# Side-chain swaps in an antibody Fv against a Bradyrhizobium DUF6894 protein

The starting design is an antibody Fv modelled against a largely acidic surface of a DUF6894 domain-containing protein from Bradyrhizobium. All structures and binding effects described here are predictions, and none has been measured.

Target: MQRYYFPMIHNGRLQPDGEGEMFGSADLASQYGASVARDIGGDPDYDRVSETVVLVFDGEGAEIARHVVQGD

Starting Fv: VH: EVQLVESGGGLVQPGGSLRLSCAASGFTVSKYNMSWVRQAPGKGLEWVSLIRRHGGFTYYADSVKGRFTISRDNSKNTLYLQMNSLRAEDTAVYYCARGPKFGFPGNLEVWGQGTLVTVSS VL: DIQMTQSPSSLSASVGDRVTITCQASQDIFDYLNWYQQKPGKAPKLLIYDADSLQTGVPSRFSGSGSGTDFTFTISSLQPEDIATYYCQQVLKSPLTFGQGTKVEIK

Backbone model:
Amino acid sequence: MQRYYFPMIHNGRLQPDGEGEMFGSADLASQYGASVARDIGGDPDYDRVSETVVLVFDGEGAEIARHVVQGD
Amino acid sequence: EVQLVESGGGLVQPGGSLRLSCAASGFTVSKYNMSWVRQAPGKGLEWVSLIRRHGGFTYYADSVKGRFTISRDNSKNTLYLQMNSLRAEDTAVYYCARGPKFGFPGNLEVWGQGTLVTVSS
Amino acid sequence: DIQMTQSPSSLSASVGDRVTITCQASQDIFDYLNWYQQKPGKAPKLLIYDADSLQTGVPSRFSGSGSGTDFTFTISSLQPEDIATYYCQQVLKSPLTFGQGTKVEIK
């Protein structure tokens, strides 16, 4: 179990996740990050001209994944 | 129009329980990070709890951890705060507030009117 | 926990005065700081997010600045309707702590 963090880059501005959440593996944390990105892109209120990336960091500050939000 | 309405406050004895409700209209509760914030009479604001939009992960202030539970019922579009083992220091007006749709943590952009909880013997 | 310290705890000023409130974080919070206004008997209202970004519908006489640990909130020309208590809040990580508040009154 390790804490992973899910900051976002939204239209060039970093939005923090200073809290994070515990996952049993990097794969599980990356799957959560991917599901967040899908939820954002599938939301009818998502501004389609927006550029959003969901990042996944481990507890040592290494980027382990990134998920580009794809608008529907 | 976007609105939050808290209810369920009242007078309760120490050691008692209450469940606060926060009915949302004009938006879907499950699409936002949602928080509870309280304010003791004559005092400042104290963040109490948050539930994340995605995954429903919950977070609590140390002063309430283990005693309070935040939850939501998406079919009723309502946020809840279950308060157990109440103490005199829990006396406050309790606000629900809507956080951001995307990201964490965030701006508390929409607030309810508050509901008063008084814990007194 | 990240402690937020506001200064002053209260102030009185005349209509048209420039008012400045400061907020200090116990550790680096970058620009993850909001300012709220709470009028007597009302719920708080968000004025400024990300330290210096004005929320939609908020008058331009309100502004914020700073990063790291030291932040400033300014009312460029105090109006009678600005009587309220103002709070800063760090939004980097839980607990999402507020400052103790600054009560602003008209002389």

Numbering runs sequentially along each chain. The prefixes H: and L: mark the binder's heavy and light chains, and unprefixed residues belong to the target.

CDR-H2 spans the target's Asp17–Gly20 loop and a neighboring helix. H:Arg52 pairs with Asp17 and H:Arg53 with Asp43, while H:His54, H:Phe57 and H:Tyr59 supply ring contacts. In CDR-H3, H:Lys101 bridges Asp43 and Asp45, and H:Phe102 rests against Ile40 and Tyr46. The light chain meets Arg13 with L:Asp31 and L:Asp50, and its CDR-L3 lies along Gly18 and Glu19.

Each variant is built on and compared with the template, the best design up to that point.

## H:R52K/L:S94G

This pair of swaps is expected to help, and it becomes the template. H:Lys52 keeps the Asp17 salt bridge but gives up arginine's hydrogen bond to the Gly20 backbone. In CDR-L3, L:Gly94 loses serine's side-chain bond to Glu19 and retains the backbone one. H:Phe102 gains contacts with Gln15 and Asp45, and H:Phe104 shifts from Glu19 to Gln15. Smaller side chains may let CDR-H3 settle better, though neither swap can be credited alone.

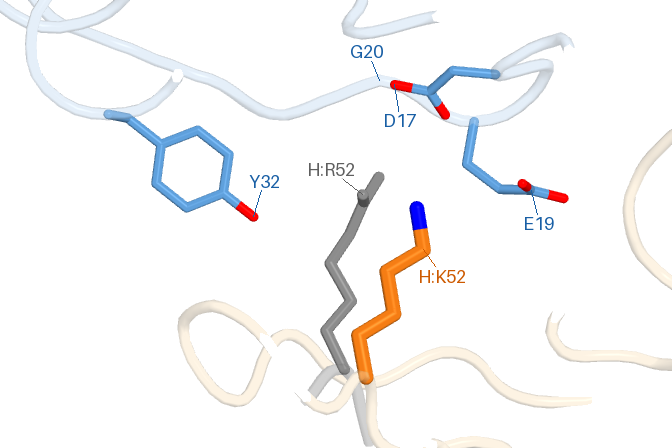
H:R52K with target Asp17, Glu19, Gly20 and Tyr32; in close-ups the old side chain is gray, the new one orange and the target's residues blue. Only one of the repeated predictions is pictured each time, with dashes for its possible hydrogen bonds; the description keeps to bonds found in a majority of the models.

## H:F57A/H:F102P

The calculation strongly disfavors these two swaps. H:Phe57 covers Glu21, Phe23 and Tyr32, whereas alanine only grazes Glu21. Proline at H:102 reaches Met8 but abandons Ile40, Asp43, Asp45, Tyr46 and the backbone bond to Gln15. New bonds from H:Gly103 apparently cannot make up for removing two rings.

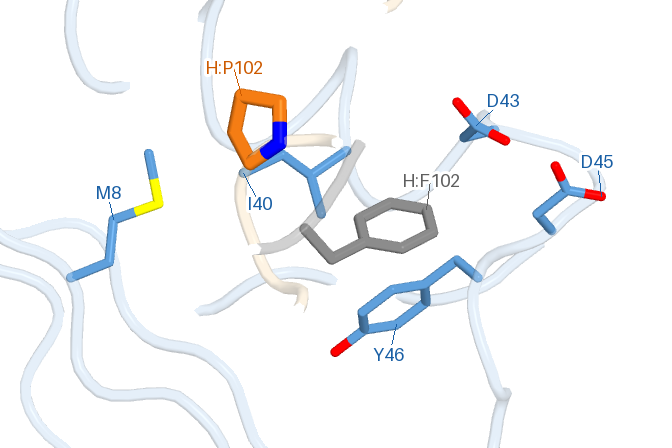
H:F102P with target Met8, Ile40, Asp43, Asp45 and Tyr46.

## L:D50K

Reversing this CDR-L2 charge is expected to hurt badly. Aspartate forms a salt bridge with Arg13, while lysine puts a positive charge beside it. The L:Asp31 bridge to Arg13 disappears too, so repulsion probably unsettles the whole patch.

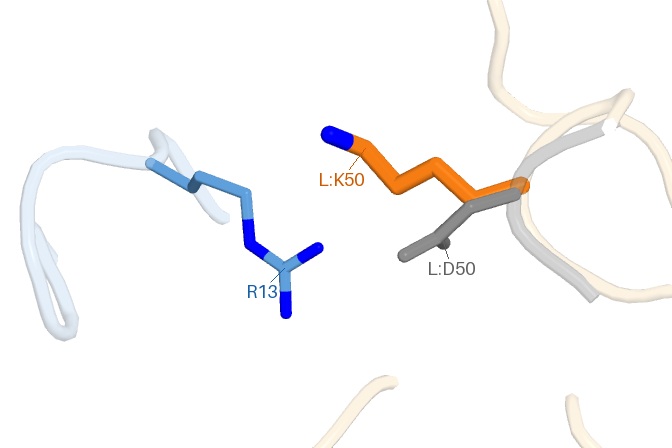
L:D50K with target Arg13.

## H:G55E/H:Y59V

Together, these CDR-H2 swaps are disfavored. H:Gly55 only brushes Tyr32, and glutamate finds no lasting partner. H:Val59 still touches Glu19 but lacks the hydroxyl with which tyrosine bonds to the Gly20 backbone. Either that loss or the added acid near an acidic surface could be responsible.

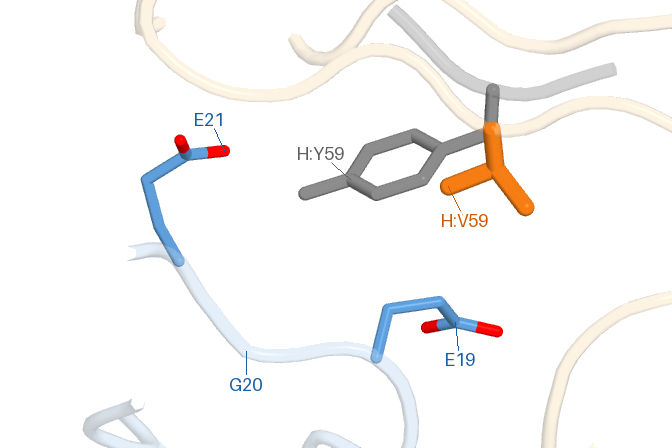
H:Y59V with target Glu19, Gly20 and Glu21.

## H:F102Y

Adding a hydroxyl to this ring leaves predicted binding about the same, and the template stands. Tyrosine retains Ile40 and Tyr46 while losing the Gln15 bond and the contacts with Asp43 and Asp45. This suggests that the hydrophobic contacts are the ring's main contribution.

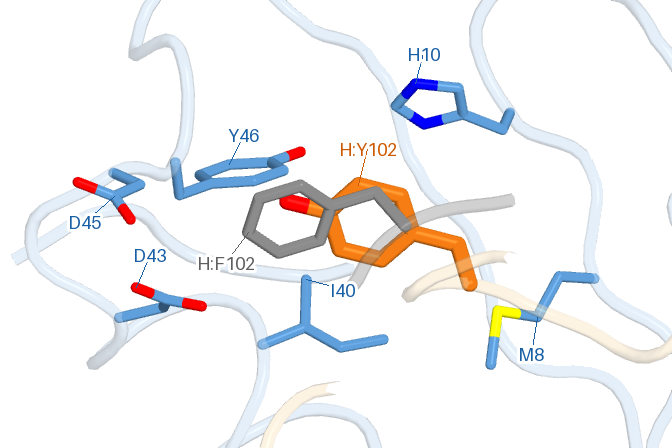
H:F102Y with target Met8, His10, Ile40, Asp43, Asp45 and Tyr46.

## L:G94E

Glutamate at L:94 is expected to hurt. Glycine's backbone hydrogen bond to Glu19 gives way to two carboxylates close together, which probably repel.

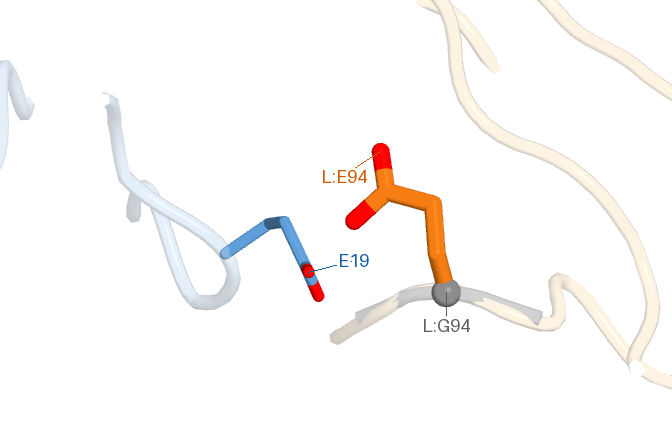
L:G94E with target Glu19.

## H:F57I/L:D31S

This combination is heavily disfavored by the calculation. It removes both the ring lying on Glu21, Phe23 and Tyr32 and one of the acids holding Arg13. The variant cannot be placed reliably on the target, so its contacts offer no explanation.

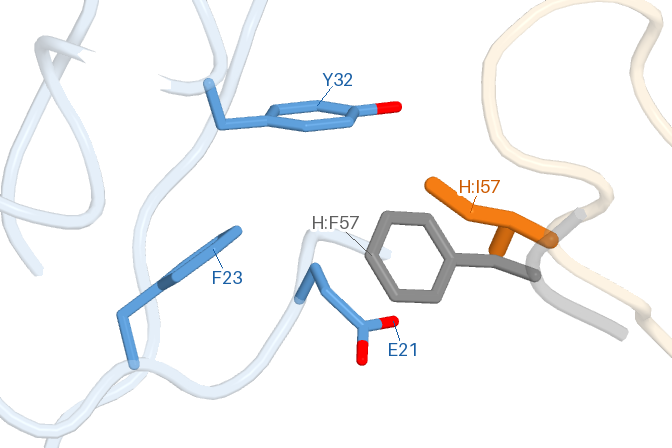
H:F57I with target Glu21, Phe23 and Tyr32.

## H:F57Y/H:F104P

The two swaps are expected to hurt. H:Tyr57 reproduces all of phenylalanine's contacts, but H:Pro104 loses hold of Gln15 and Pro16, and L:Tyr32 slips off Arg13. Proline, which also constrains the CDR-H3 backbone, is the likelier cause, although it is not tested alone.

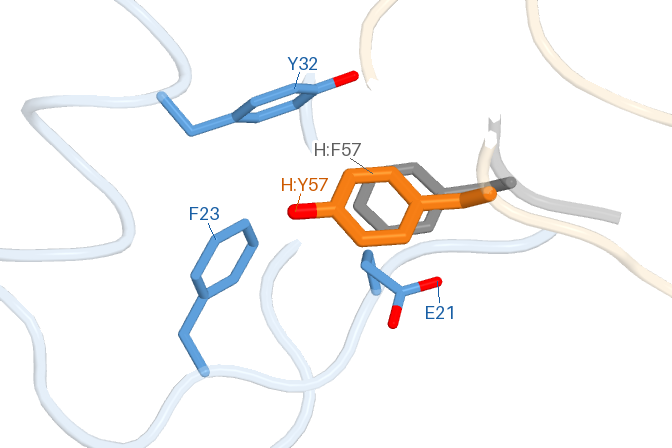
H:F57Y with target Glu21, Phe23 and Tyr32.

## H:K101S/L:G94S

The calculation disfavors this double swap. Serine at L:94 restores the side-chain bond to Glu19, but at H:101 it is too short and lacks the charge to bridge Asp43 and Asp45. The H:Lys52–Asp17 bridge also opens. The lost charge pairs plausibly outweigh the regained bond.

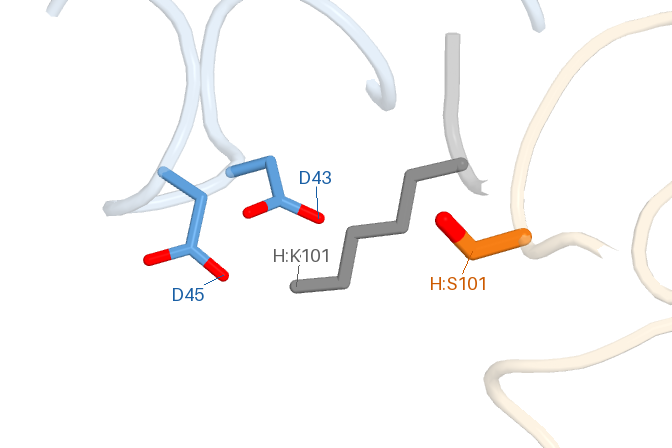
H:K101S with target Asp43 and Asp45.

## H:R53L/L:D50N

These swaps make little predicted difference and are not kept. H:Leu53 gives up the Asp43 salt bridge, L:Asn50 holds Arg13 by a hydrogen bond in place of a charge pair, and H:Lys52 gains a bridge to Glu19. Unless opposing effects cancel, L:50 seems to accept a neutral hydrogen-bonding partner where it rejects lysine.

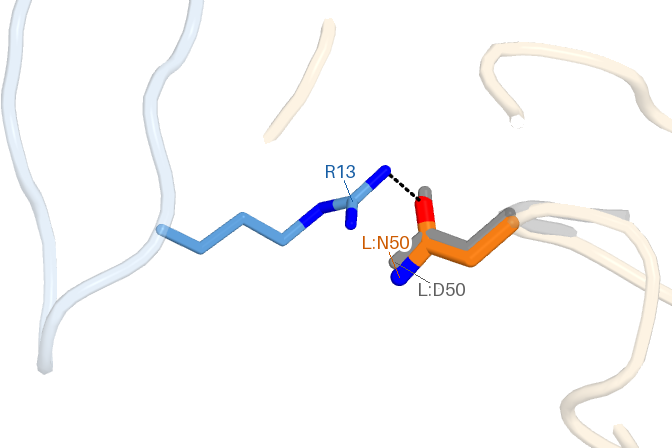
L:D50N with target Arg13.

## L:L96R

Arginine at this CDR-L3 position is favored by the calculation and joins the template. Leucine has no consistent target contact, whereas the longer, positive side chain forms a salt bridge with Glu19. H:Lys52 engages Glu19 as well, and the L:Gly94 backbone bond moves from Glu19 to Gly18. The gain probably comes from giving this acid two complementary charges.

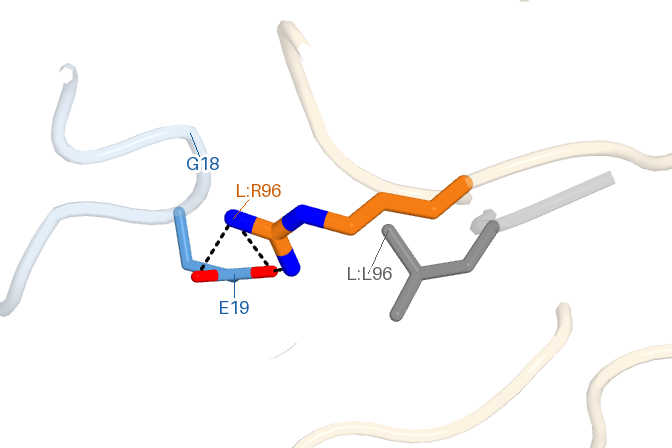
L:L96R with target Gly18 and Glu19.

## L:K93Q

Glutamine at L:93 is expected neither to help nor to hurt, so lysine stays. Both lie against Gly18 without a salt bridge, suggesting that the charge matters little here.

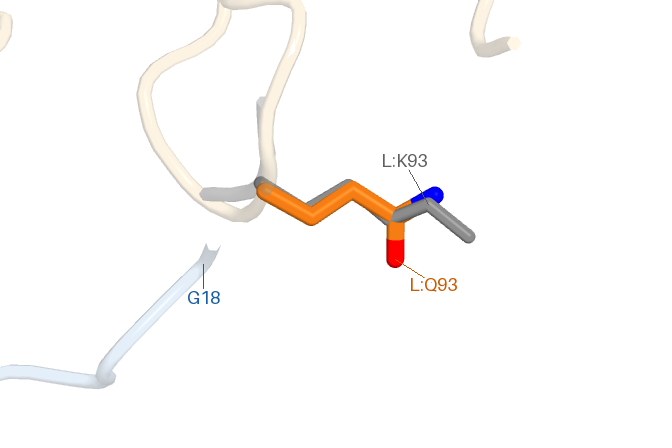
L:K93Q with target Gly18.

## H:Y59K/H:F102Y

This pairing is disfavored. H:Lys59 bridges Glu19 and Glu21, but it loses tyrosine's bond to Gly20 and approaches the positive Arg3. H:Tyr102 keeps Ile40 and Tyr46 and bonds to Asp43. Meanwhile, the H:Lys52–Asp17 and H:Lys101–Asp43 bridges break. Since H:F102Y alone is neutral on an earlier template, suspicion falls on the lysine, whose new pairs may come at the expense of existing ones.

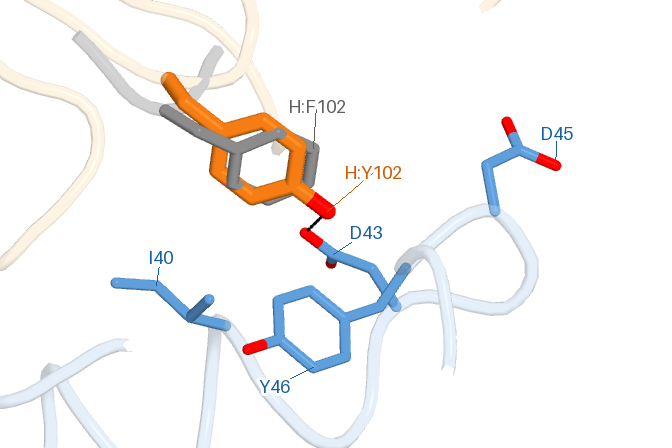
H:F102Y with target Ile40, Asp43, Asp45 and Tyr46.

## H:N33D/L:F30R

These swaps in CDR-H1 and CDR-L1 are expected to help, and both enter the template. Neither original residue holds the target, nor does H:Asp33, and L:Arg30 only skims Leu14. Elsewhere, H:Leu50 gains contact with Glu19 and H:Tyr59 with Gly20. The contacts do not clearly explain the gain, which may be indirect.

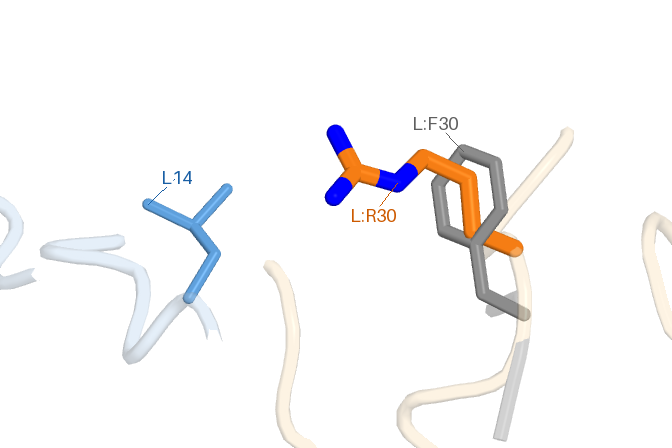
L:F30R with target Leu14.

## H:K101D/L:Y32F

The calculation disfavors this variant. H:Asp101 forfeits the bridges to Asp43 and Asp45, although H:Lys31 takes them over. L:Phe32 stays against Arg13 and Pro16 but cannot make tyrosine's hydrogen bond to the Leu14 backbone. The cost could lie in the reversed charge, the missing hydroxyl or both.

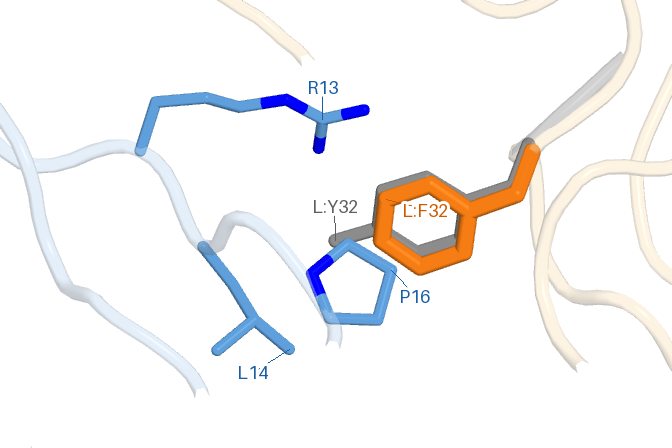
L:Y32F with target Arg13, Leu14 and Pro16.

## H:H54Y

A larger ring at H:54 is expected to hurt. Tyrosine keeps the backbone bond to Tyr32 and covers more of the helix, adding packing against Tyr32 and Ile40. However, histidine's hydrogen bond to Asp39 is lost, as is the H:Phe102 bond to Gln15. A specific polar fit appears to count for more than extra surface.

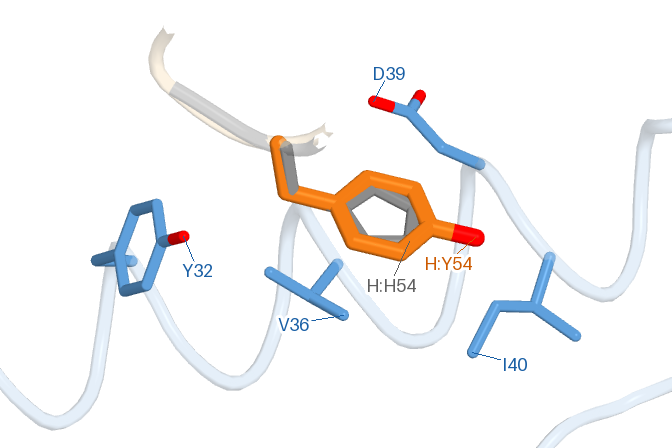
H:H54Y with target Tyr32, Val36, Asp39 and Ile40.

## H:Y59K/L:Y32L

This double swap is strongly disfavored. H:Lys59 bonds to the Gly20 backbone and pairs with Glu21, but it again sits near Arg3, and H:Lys52 again leaves Asp17. L:Leu32 keeps only Pro16, losing Arg13 and the Leu14 bond. Disruption at two separate sites may account for the size of the penalty.

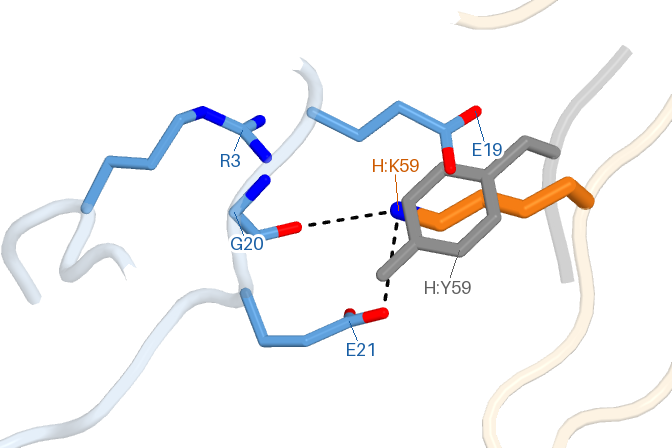
H:Y59K with target Arg3, Glu19, Gly20 and Glu21.

## The resulting design

The best design carries H:N33D/H:R52K/L:F30R/L:S94G/L:L96R. The calculation favors it by a wide margin over the start and models its interface with confidence.

Final Fv: VH: EVQLVESGGGLVQPGGSLRLSCAASGFTVSKYDMSWVRQAPGKGLEWVSLIKRHGGFTYYADSVKGRFTISRDNSKNTLYLQMNSLRAEDTAVYYCARGPKFGFPGNLEVWGQGTLVTVSS VL: DIQMTQSPSSLSASVGDRVTITCQASQDIRDYLNWYQQKPGKAPKLLIYDADSLQTGVPSRFSGSGSGTDFTFTISSLQPEDIATYYCQQVLKGPRTFGQGTKVEIK

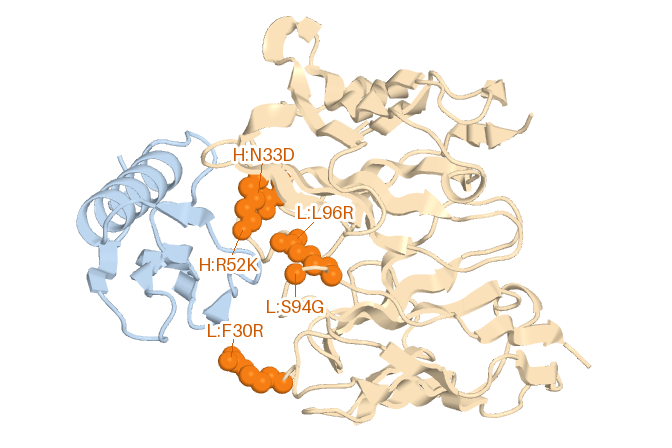
The whole final complex, with the target pale blue, the binder pale orange and side chains that differ from the start as orange spheres.

## What this target wants

The predictions favor charges matched to each patch. Positive side chains at H:52 and L:96 serve Asp17 and Glu19, and lysine at H:101 serves Asp43 and Asp45. Arg13 is met by acids at L:31 and L:50, though asparagine appears acceptable at the latter. The charges at H:53 and L:93 seem more dispensable.

Rings carry much of the remaining interface: H:57 on Phe23 and Tyr32, H:102 on Ile40 and Tyr46, and H:104 on Gln15 and Pro16. Histidine at H:54 and tyrosines at H:59 and L:32 add hydrogen bonds. Apart from H:54, the case for these rings rests mostly on paired swaps.

The calculation argues against lysine facing Arg13, an acid beside Glu19 at L:94, and a bulkier ring at H:54. Variants that trade the contact rings for aliphatic residues or proline are also disfavored, even when lysine at H:59 brings new salt bridges.